Mutational analysis of a nanobody against a 2OG-Fe oxidoreductase

The target is a 2OG-Fe oxidoreductase from Pseudomonadota, or possibly one domain of it: MLDAIRDRMEQLSGAKFNSCVLNRYQDGSQGMGWHSDPEAQGPHSVIASLSLGGERKFAFKHKLLDERRAIFLQHGQVIVMKGDTQRYWLHAVMRTSRPVGPRISLTFRDFPESEDWT

The starting binder is a nanobody, numbered sequentially along its chain: EVKLVESGGGLVQPGGSLRLSCAASGSISRFDEMGWYRQTPGKQRDLVADISSDGKTNYGDSVKGRFTISRDNTKNTVYLQMNSLKPEDTAVYYCYGLDRDPYEYWGQGTQVTVSS

Predicted structure:
Amino acid sequence: MLDAIRDRMEQLSGAKFNSCVLNRYQDGSQGMGWHSDPEAQGPHSVIASLSLGGERKFAFKHKLLDERRAIFLQHGQVIVMKGDTQRYWLHAVMRTSRPVGPRISLTFRDFPESEDWT
Amino acid sequence: EVKLVESGGGLVQPGGSLRLSCAASGSISRFDEMGWYRQTPGKQRDLVADISSDGKTNYGDSVKGRFTISRDNTKNTVYLQMNSLKPEDTAVYYCYGLDRDPYEYWGQGTQVTVSS
């Protein structure tokens, strides 16, 4: 099952992935604070995340400009971050006082090898 | 715990105006952003407008030019002036506040109905 999901995510994003991280959010008291994934650069820049279960707000905040974006991710929706996203933007899964159900995310990435041999 | 309470909703004819208020039980200076979402039954919440702590505003495409958000830190209140109302603006309007965690606080909503 996970291999089939990875294949679908590679198809949607145009990238190949060598990892999947599962995050569980039981309710609105749990989320993920503002951060970037700085290793996601160049050929490793694509991050694809599948949302399952409860709706959660996924937000972006530009590191330098006063710009913000947000989307409510529904069950079965995929968000793809690529290009210079991690360079210029922070992202978060919002904690909330609103009642929300349990959510799982499956986040696929292509982690660089430990060293560049060339 | 901060509570947000909306008021000012009601029934209005197309082309009319309403002013929504969102009163906070504590200082709104803690919020980096406050604003309004709206929701119709069976649909997800849509952004109407937000305003940052420094006064920068953002509007949903369907309300630009018709709605104005404002913030009064001394009254701990955010306002939404809604002009040129259309039947499509009928929804429950929810106030929210976003602190630095980030954490979103939500009000319980106020009904706006635009009908002839």

All structures and binding outcomes here are computed predictions, and none has been tested by experiment.

The first design introduces D101P into CDR3, and predicted binding is greatly diminished by it. In the starting binder, which serves as the baseline, Asp101 forms a salt bridge with target Arg95, whereas the variant cannot be placed reliably on the target. Proline removes the charge and the backbone NH while restricting the loop, and any of these changes could contribute.

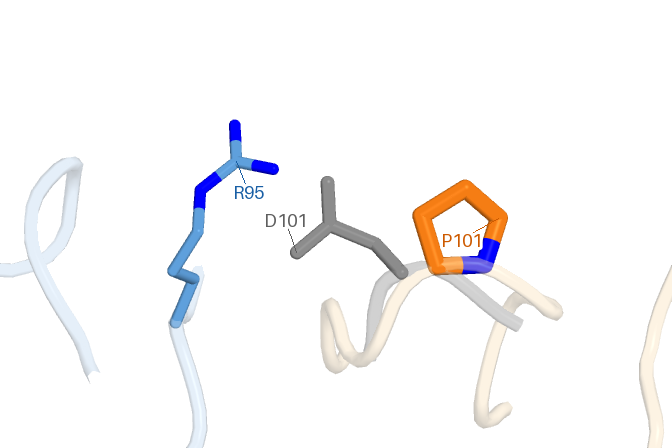
D101P beside target Arg95, with the old side chain in gray, the new one in orange and target residues in blue. Only one of the repeated predictions is pictured each time, with dashes for its possible hydrogen bonds; a bond that most other predictions lack is treated as absent in the text.

Y103E leaves the nanobody a much weaker predicted binder. Tyr103 of CDR3 lies along target Arg95, Thr96 and Ser97 and hydrogen bonds to the backbone of the latter two. With glutamate, no dependable binding mode emerges, which suggests that this target loop needs the broad surface of the ring more than a nearby negative charge.

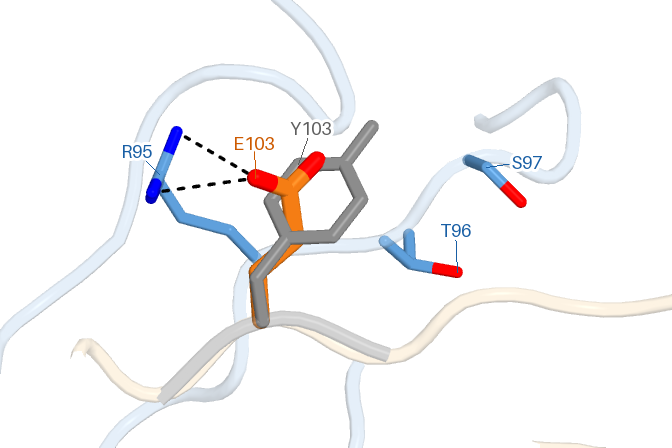
Y103E with target Arg95, Thr96 and Ser97.

The prediction for E104Y, also in CDR3, is a large loss. Glu104 forms a salt bridge with target Lys57, rests against Met94 and Thr96, and pairs its backbone with those of Arg95 and Ser97. The variant has no well-defined position on the target, plausibly because tyrosine cannot supply the charge that complements the lysine.

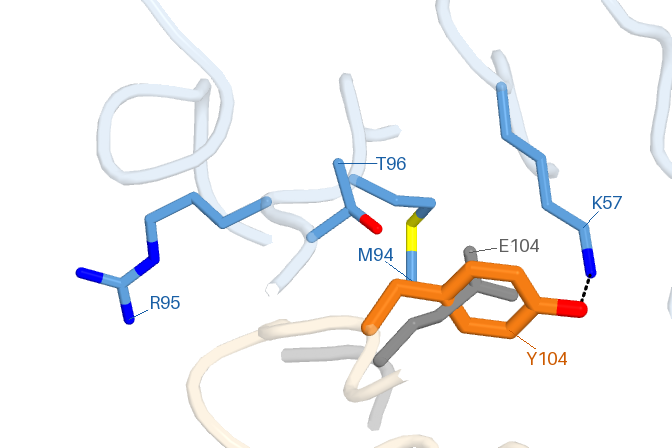
E104Y with target Lys57, Met94, Arg95 and Thr96.

The D54Y variant is predicted to be a stronger binder than the baseline. Asp54 of CDR2 sits close to target Asp66, bringing like charges together, while the neutral tyrosine only grazes that residue. Binder Ser52 gains a hydrogen bond to Asp66, and binder Glu33 settles against target Arg68. Relief of repulsion seems a likelier cause than any contact made by the ring. This design becomes the baseline.

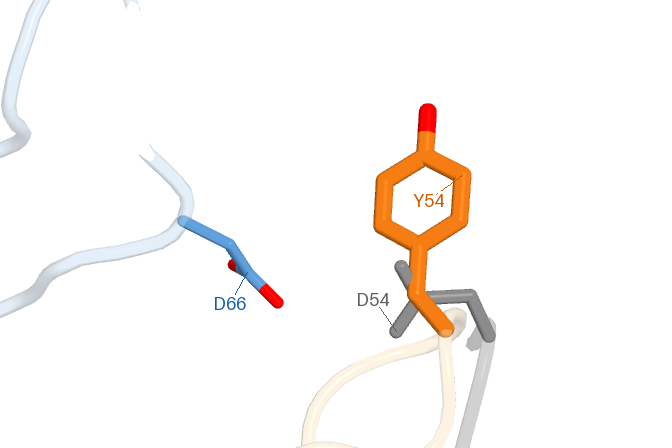
D54Y beside target Asp66.

L98E/Y103E is expected to lower affinity sharply. In the baseline, binder Leu98 of CDR3 makes a hydrophobic contact with target Met94, and Tyr103 covers the target from Arg95 to Ser97. With both surfaces exchanged for carboxylates, no credible complex is obtained. Because Y103E alone was already severely damaging, the effect of L98E cannot be determined.

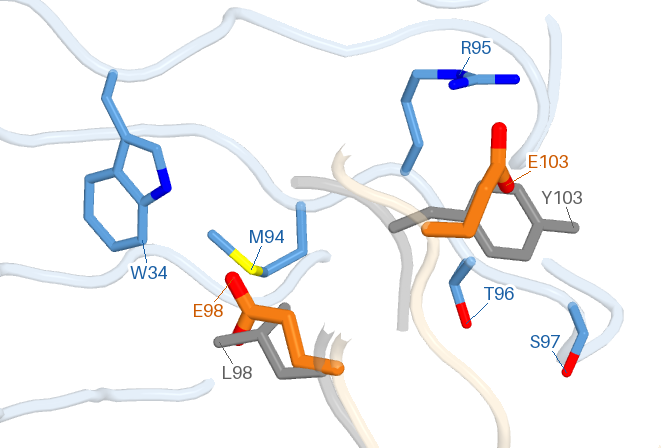
L98E/Y103E laid onto the earlier design's pose, with target Trp34, Met94, Arg95, Thr96 and Ser97.

Here P102Q/E104S is examined, and modelled binding is greatly diminished. Pro102 of CDR3 normally nestles against target Gly33, Trp34 and Met94, while Glu104 reaches Lys57. The double mutant finds no reliable placement. Serine is too short and lacks the charge to reproduce the salt bridge, which may suffice to explain the result, but glutamine at position 102 is not tested separately.

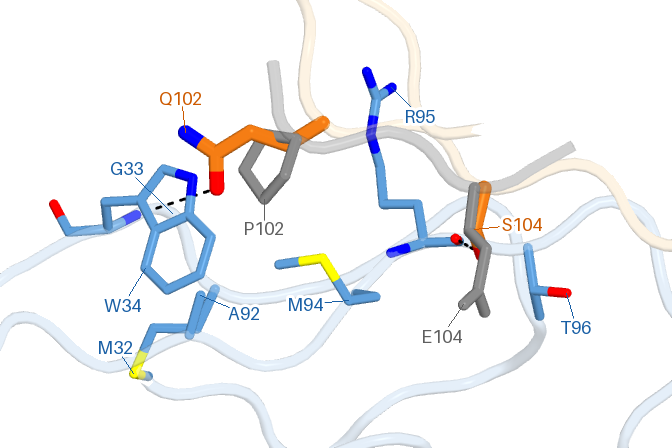
P102Q/E104S with nearby target residues, including Gly33, Trp34, Met94 and Arg95.

Y105A leaves the nanobody a weaker predicted binder. Both tyrosine and alanine at this CDR3 position make only marginal contact with target Ser97, so the local contacts do not explain the decline. Elsewhere, binder Glu33 no longer rests on target Arg68, and Tyr103 loses its hydrogen bond to target Thr96. Pro102 gains a backbone hydrogen bond with target Arg95 and Glu104 gains contact with Met94, apparently without compensating.

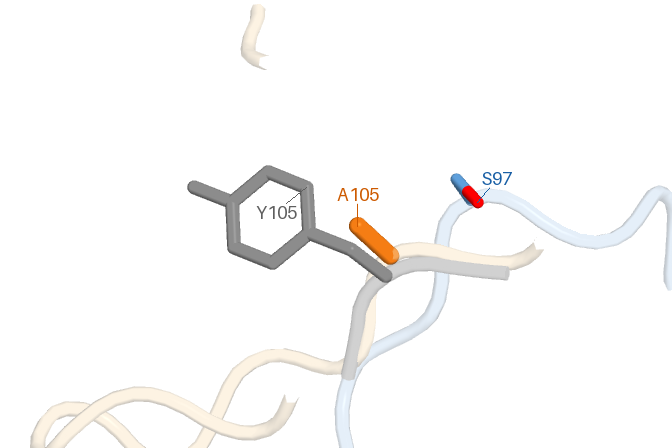
Y105A beside target Ser97.

The computed outcome for E104L is a large loss. Leucine is close to glutamate in size and could offer nonpolar contact, but it cannot form the salt bridge with target Lys57, and the variant is not docked with any certainty. Since aromatic and aliphatic replacements both fare badly, filling the space appears insufficient at this position.

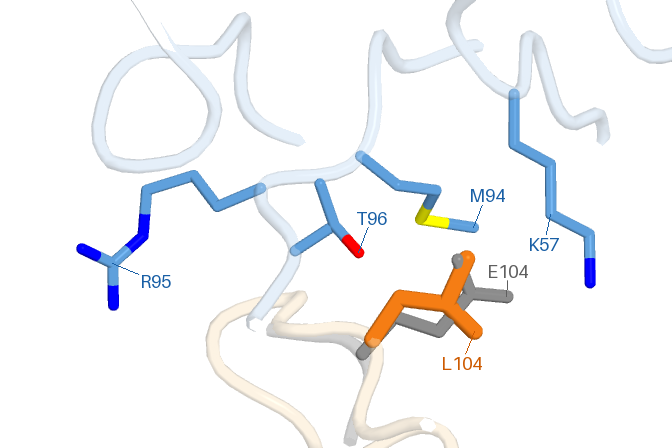
E104L with target Lys57, Met94, Arg95 and Thr96.

The P102T variant is a stronger predicted binder than the baseline. Threonine retains the contacts of proline with target Gly33, Trp34 and Met94 and adds a backbone hydrogen bond with Arg95. A compact side chain on a less constrained backbone may let CDR3 fit this loop better.

The change also reaches further. Binder Tyr37 and Arg45 gain contact with target Lys57 and Arg98, respectively, and binder Lys56 gains a backbone hydrogen bond to target Arg68. Tyr103 loses its hydrogen bond to target Thr96, and Asp101 gives up its packing and salt bridge with Arg95, so that charge pair is evidently dispensable here. P102T joins D54Y in the baseline.

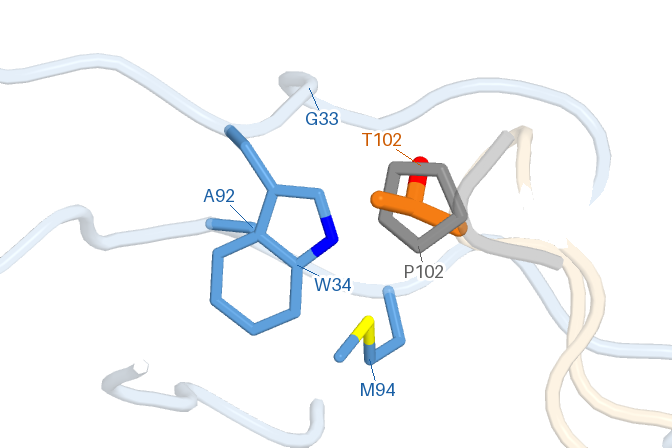
P102T with target Gly33, Trp34, Ala92 and Met94.

D101S/E104Q is expected to lower affinity sharply. Ser101 still hydrogen bonds to target Arg95, and Gln104 preserves the backbone pairing with Arg95 and Ser97 and the packing against Lys57 and Met94. However, the salt bridge to Lys57 becomes an ordinary hydrogen bond, and binder Thr102 loses contact with target Gly33. The mutations are not separated, but the pattern agrees with a need for negative charge at position 104.

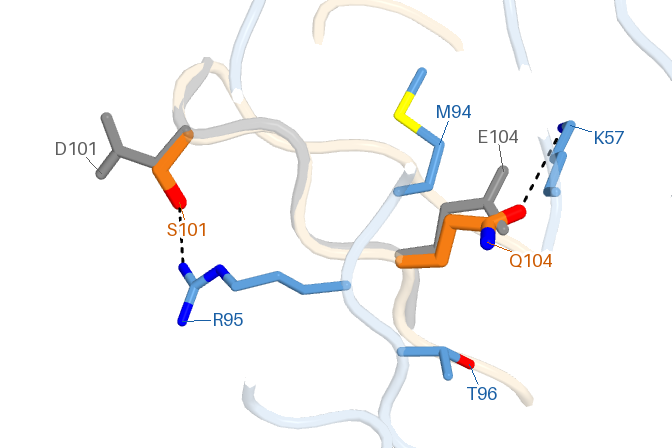
D101S/E104Q with target Lys57, Met94, Arg95 and Thr96.

Here D101K is examined, and predicted binding is essentially unaffected. Lysine keeps the hydrogen bond that Asp101 makes to target Arg95 through its own backbone, although Thr102 again loses contact with target Gly33. Tolerance of a charge reversal suggests that the main chain now matters more than the side chain at this position. The baseline keeps Asp101.

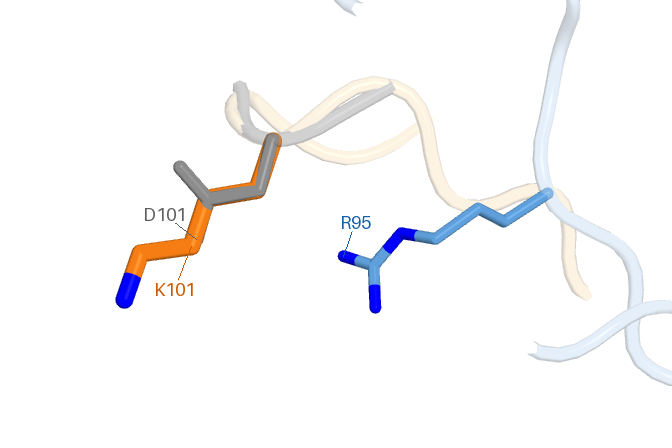
D101K beside target Arg95.

K56R leaves the nanobody a weaker predicted binder. Lys56 of CDR2 lies against target Asp66 and hydrogen bonds to its backbone, forms a salt bridge with Glu67, and bonds through its own backbone to Arg68. Arginine merely brushes Asp66 and Glu67. Binder Asp32 gains a salt bridge with target Arg68, but binder Glu33 loses its salt bridge and packing there, and Tyr37 leaves target Lys57. The charge is conserved, so the bulkier guanidinium group probably fits less well.

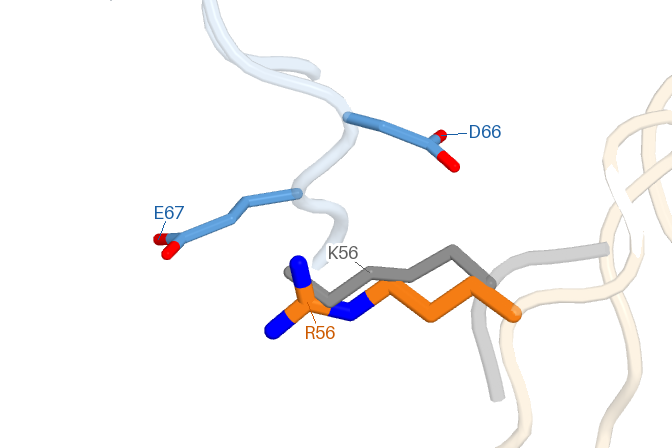
K56R with target Asp66 and Glu67.

The prediction for D101P, now in the presence of Tyr54 and Thr102, is a loss, though a smaller one than in the starting binder. The backbone hydrogen bond of residue 101 moves from target Arg95 to Trp34. Binder Tyr54 gains a hydrogen bond to target Asp66, but binder Glu33 and Asp50 lose interactions with Arg68, and Tyr37 loses contact with target Lys57. Given that lysine is tolerated, the backbone constraints of proline are the likelier cause.

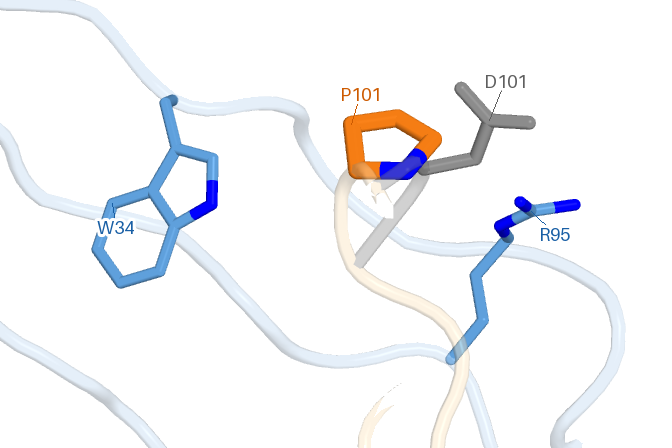
D101P with target Trp34 and Arg95.

The D32E/Y105S variant is predicted to be a stronger binder than the baseline. Asp32 of CDR1 has no consistent target contact, whereas the longer glutamate lies against target Arg68 and forms a salt bridge with it. Binder Asp50 and Lys56 give up their own bonds to that arginine. Ser105, like the tyrosine, scarcely meets target Ser97. The extra reach of Glu32 is an attractive explanation, but neither mutation is tested alone. Both enter the baseline.

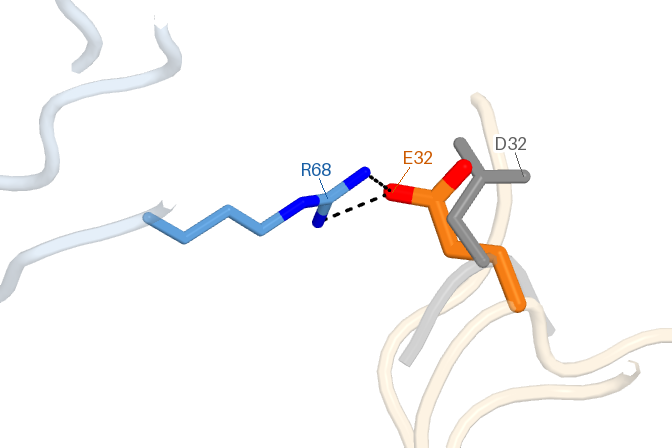
The D32E mutation beside target Arg68.

Y103E on this baseline is expected to lower affinity sharply. Glutamate forms a salt bridge with target Arg95 and remains against it, but the contacts of tyrosine with Thr96 and Ser97 disappear. Binder Asp50 replaces Glu32 as a salt-bridge partner of target Arg68, and binder Arg45 loses its packing with target Arg98. A new charge pair thus seems a poor substitute for a ring that spans the loop.

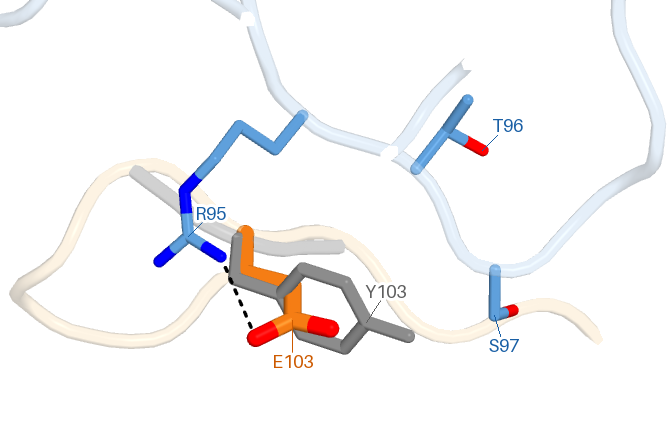
Y103E with target Arg95, Thr96 and Ser97.

Here E33D/D101Y is examined, and modelled binding is diminished. In CDR1, Glu33 has by now only slight contact with target Arg68, while Asp33 rests against it and forms a salt bridge. In CDR3, Tyr101 loses the backbone hydrogen bond to target Arg95 and hardly contacts that residue. This loss may outweigh the added salt bridge, although the individual effects are unresolved.

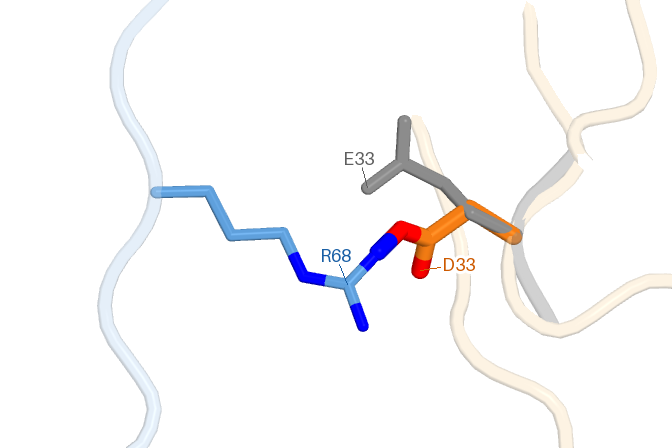
The E33D mutation beside target Arg68.

Y96N leaves the nanobody a much weaker predicted binder. Binder Tyr96, at the base of CDR3, only skims target Lys57, as does asparagine, so the contacts do not account for the size of the effect. The ring may support the conformation of CDR3, but this is conjecture.

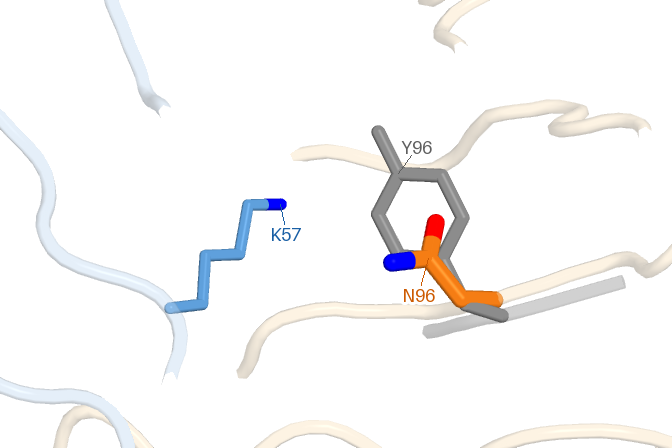
Y96N beside target Lys57.

The best design overall carries D32E/D54Y/P102T/Y105S. It is predicted to bind far better than the starting nanobody, although confidence in its modelled interface is only moderate.

Its sequence is: EVKLVESGGGLVQPGGSLRLSCAASGSISRFEEMGWYRQTPGKQRDLVADISSYGKTNYGDSVKGRFTISRDNTKNTVYLQMNSLKPEDTAVYYCYGLDRDTYESWGQGTQVTVSS

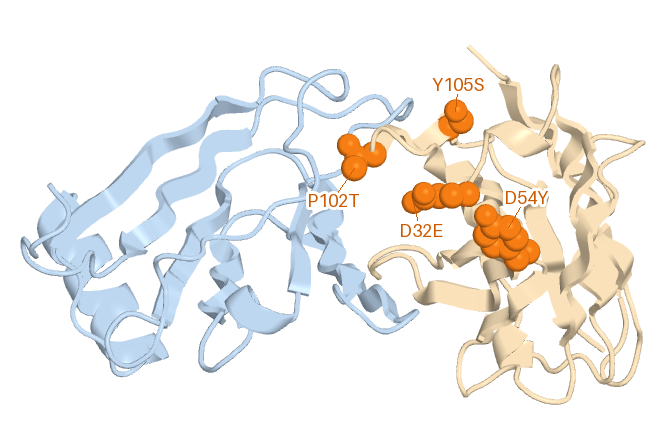
The final complex, with the target in pale blue, the binder in pale orange and the side chains that differ from the start as orange spheres.

The predictions favor a binder whose CDR3 follows the target loop from Met94 to Ser97. Position 104 calls for glutamate, which pairs with target Lys57 while its backbone bonds to Arg95 and Ser97, and position 103 for the broad ring of tyrosine. Threonine is preferred to proline at position 102, against target Trp34 and Met94. Position 101 accepts aspartate or lysine, both of which preserve its backbone bond to target Arg95. Binder Leu98 adds hydrophobic contact with target Met94, and framework Tyr37 and Trp106 lie against target Phe72, though these contacts are not tested individually.

Around target Asp66 and Arg68, the predictions favor a neutral residue such as tyrosine at binder position 54 and lysine at 56. They also favor glutamate at 32, within reach of the arginine, with the reservation that it is tested only alongside Ser105. The changes they disfavor are uncharged residues at 104, glutamate at 103, proline at 101, arginine at 56 and an acidic residue at 54 facing target Asp66. Replacing binder Tyr96 with asparagine or Tyr105 with alanine is also predicted to be costly, even though neither residue makes much direct contact with the target.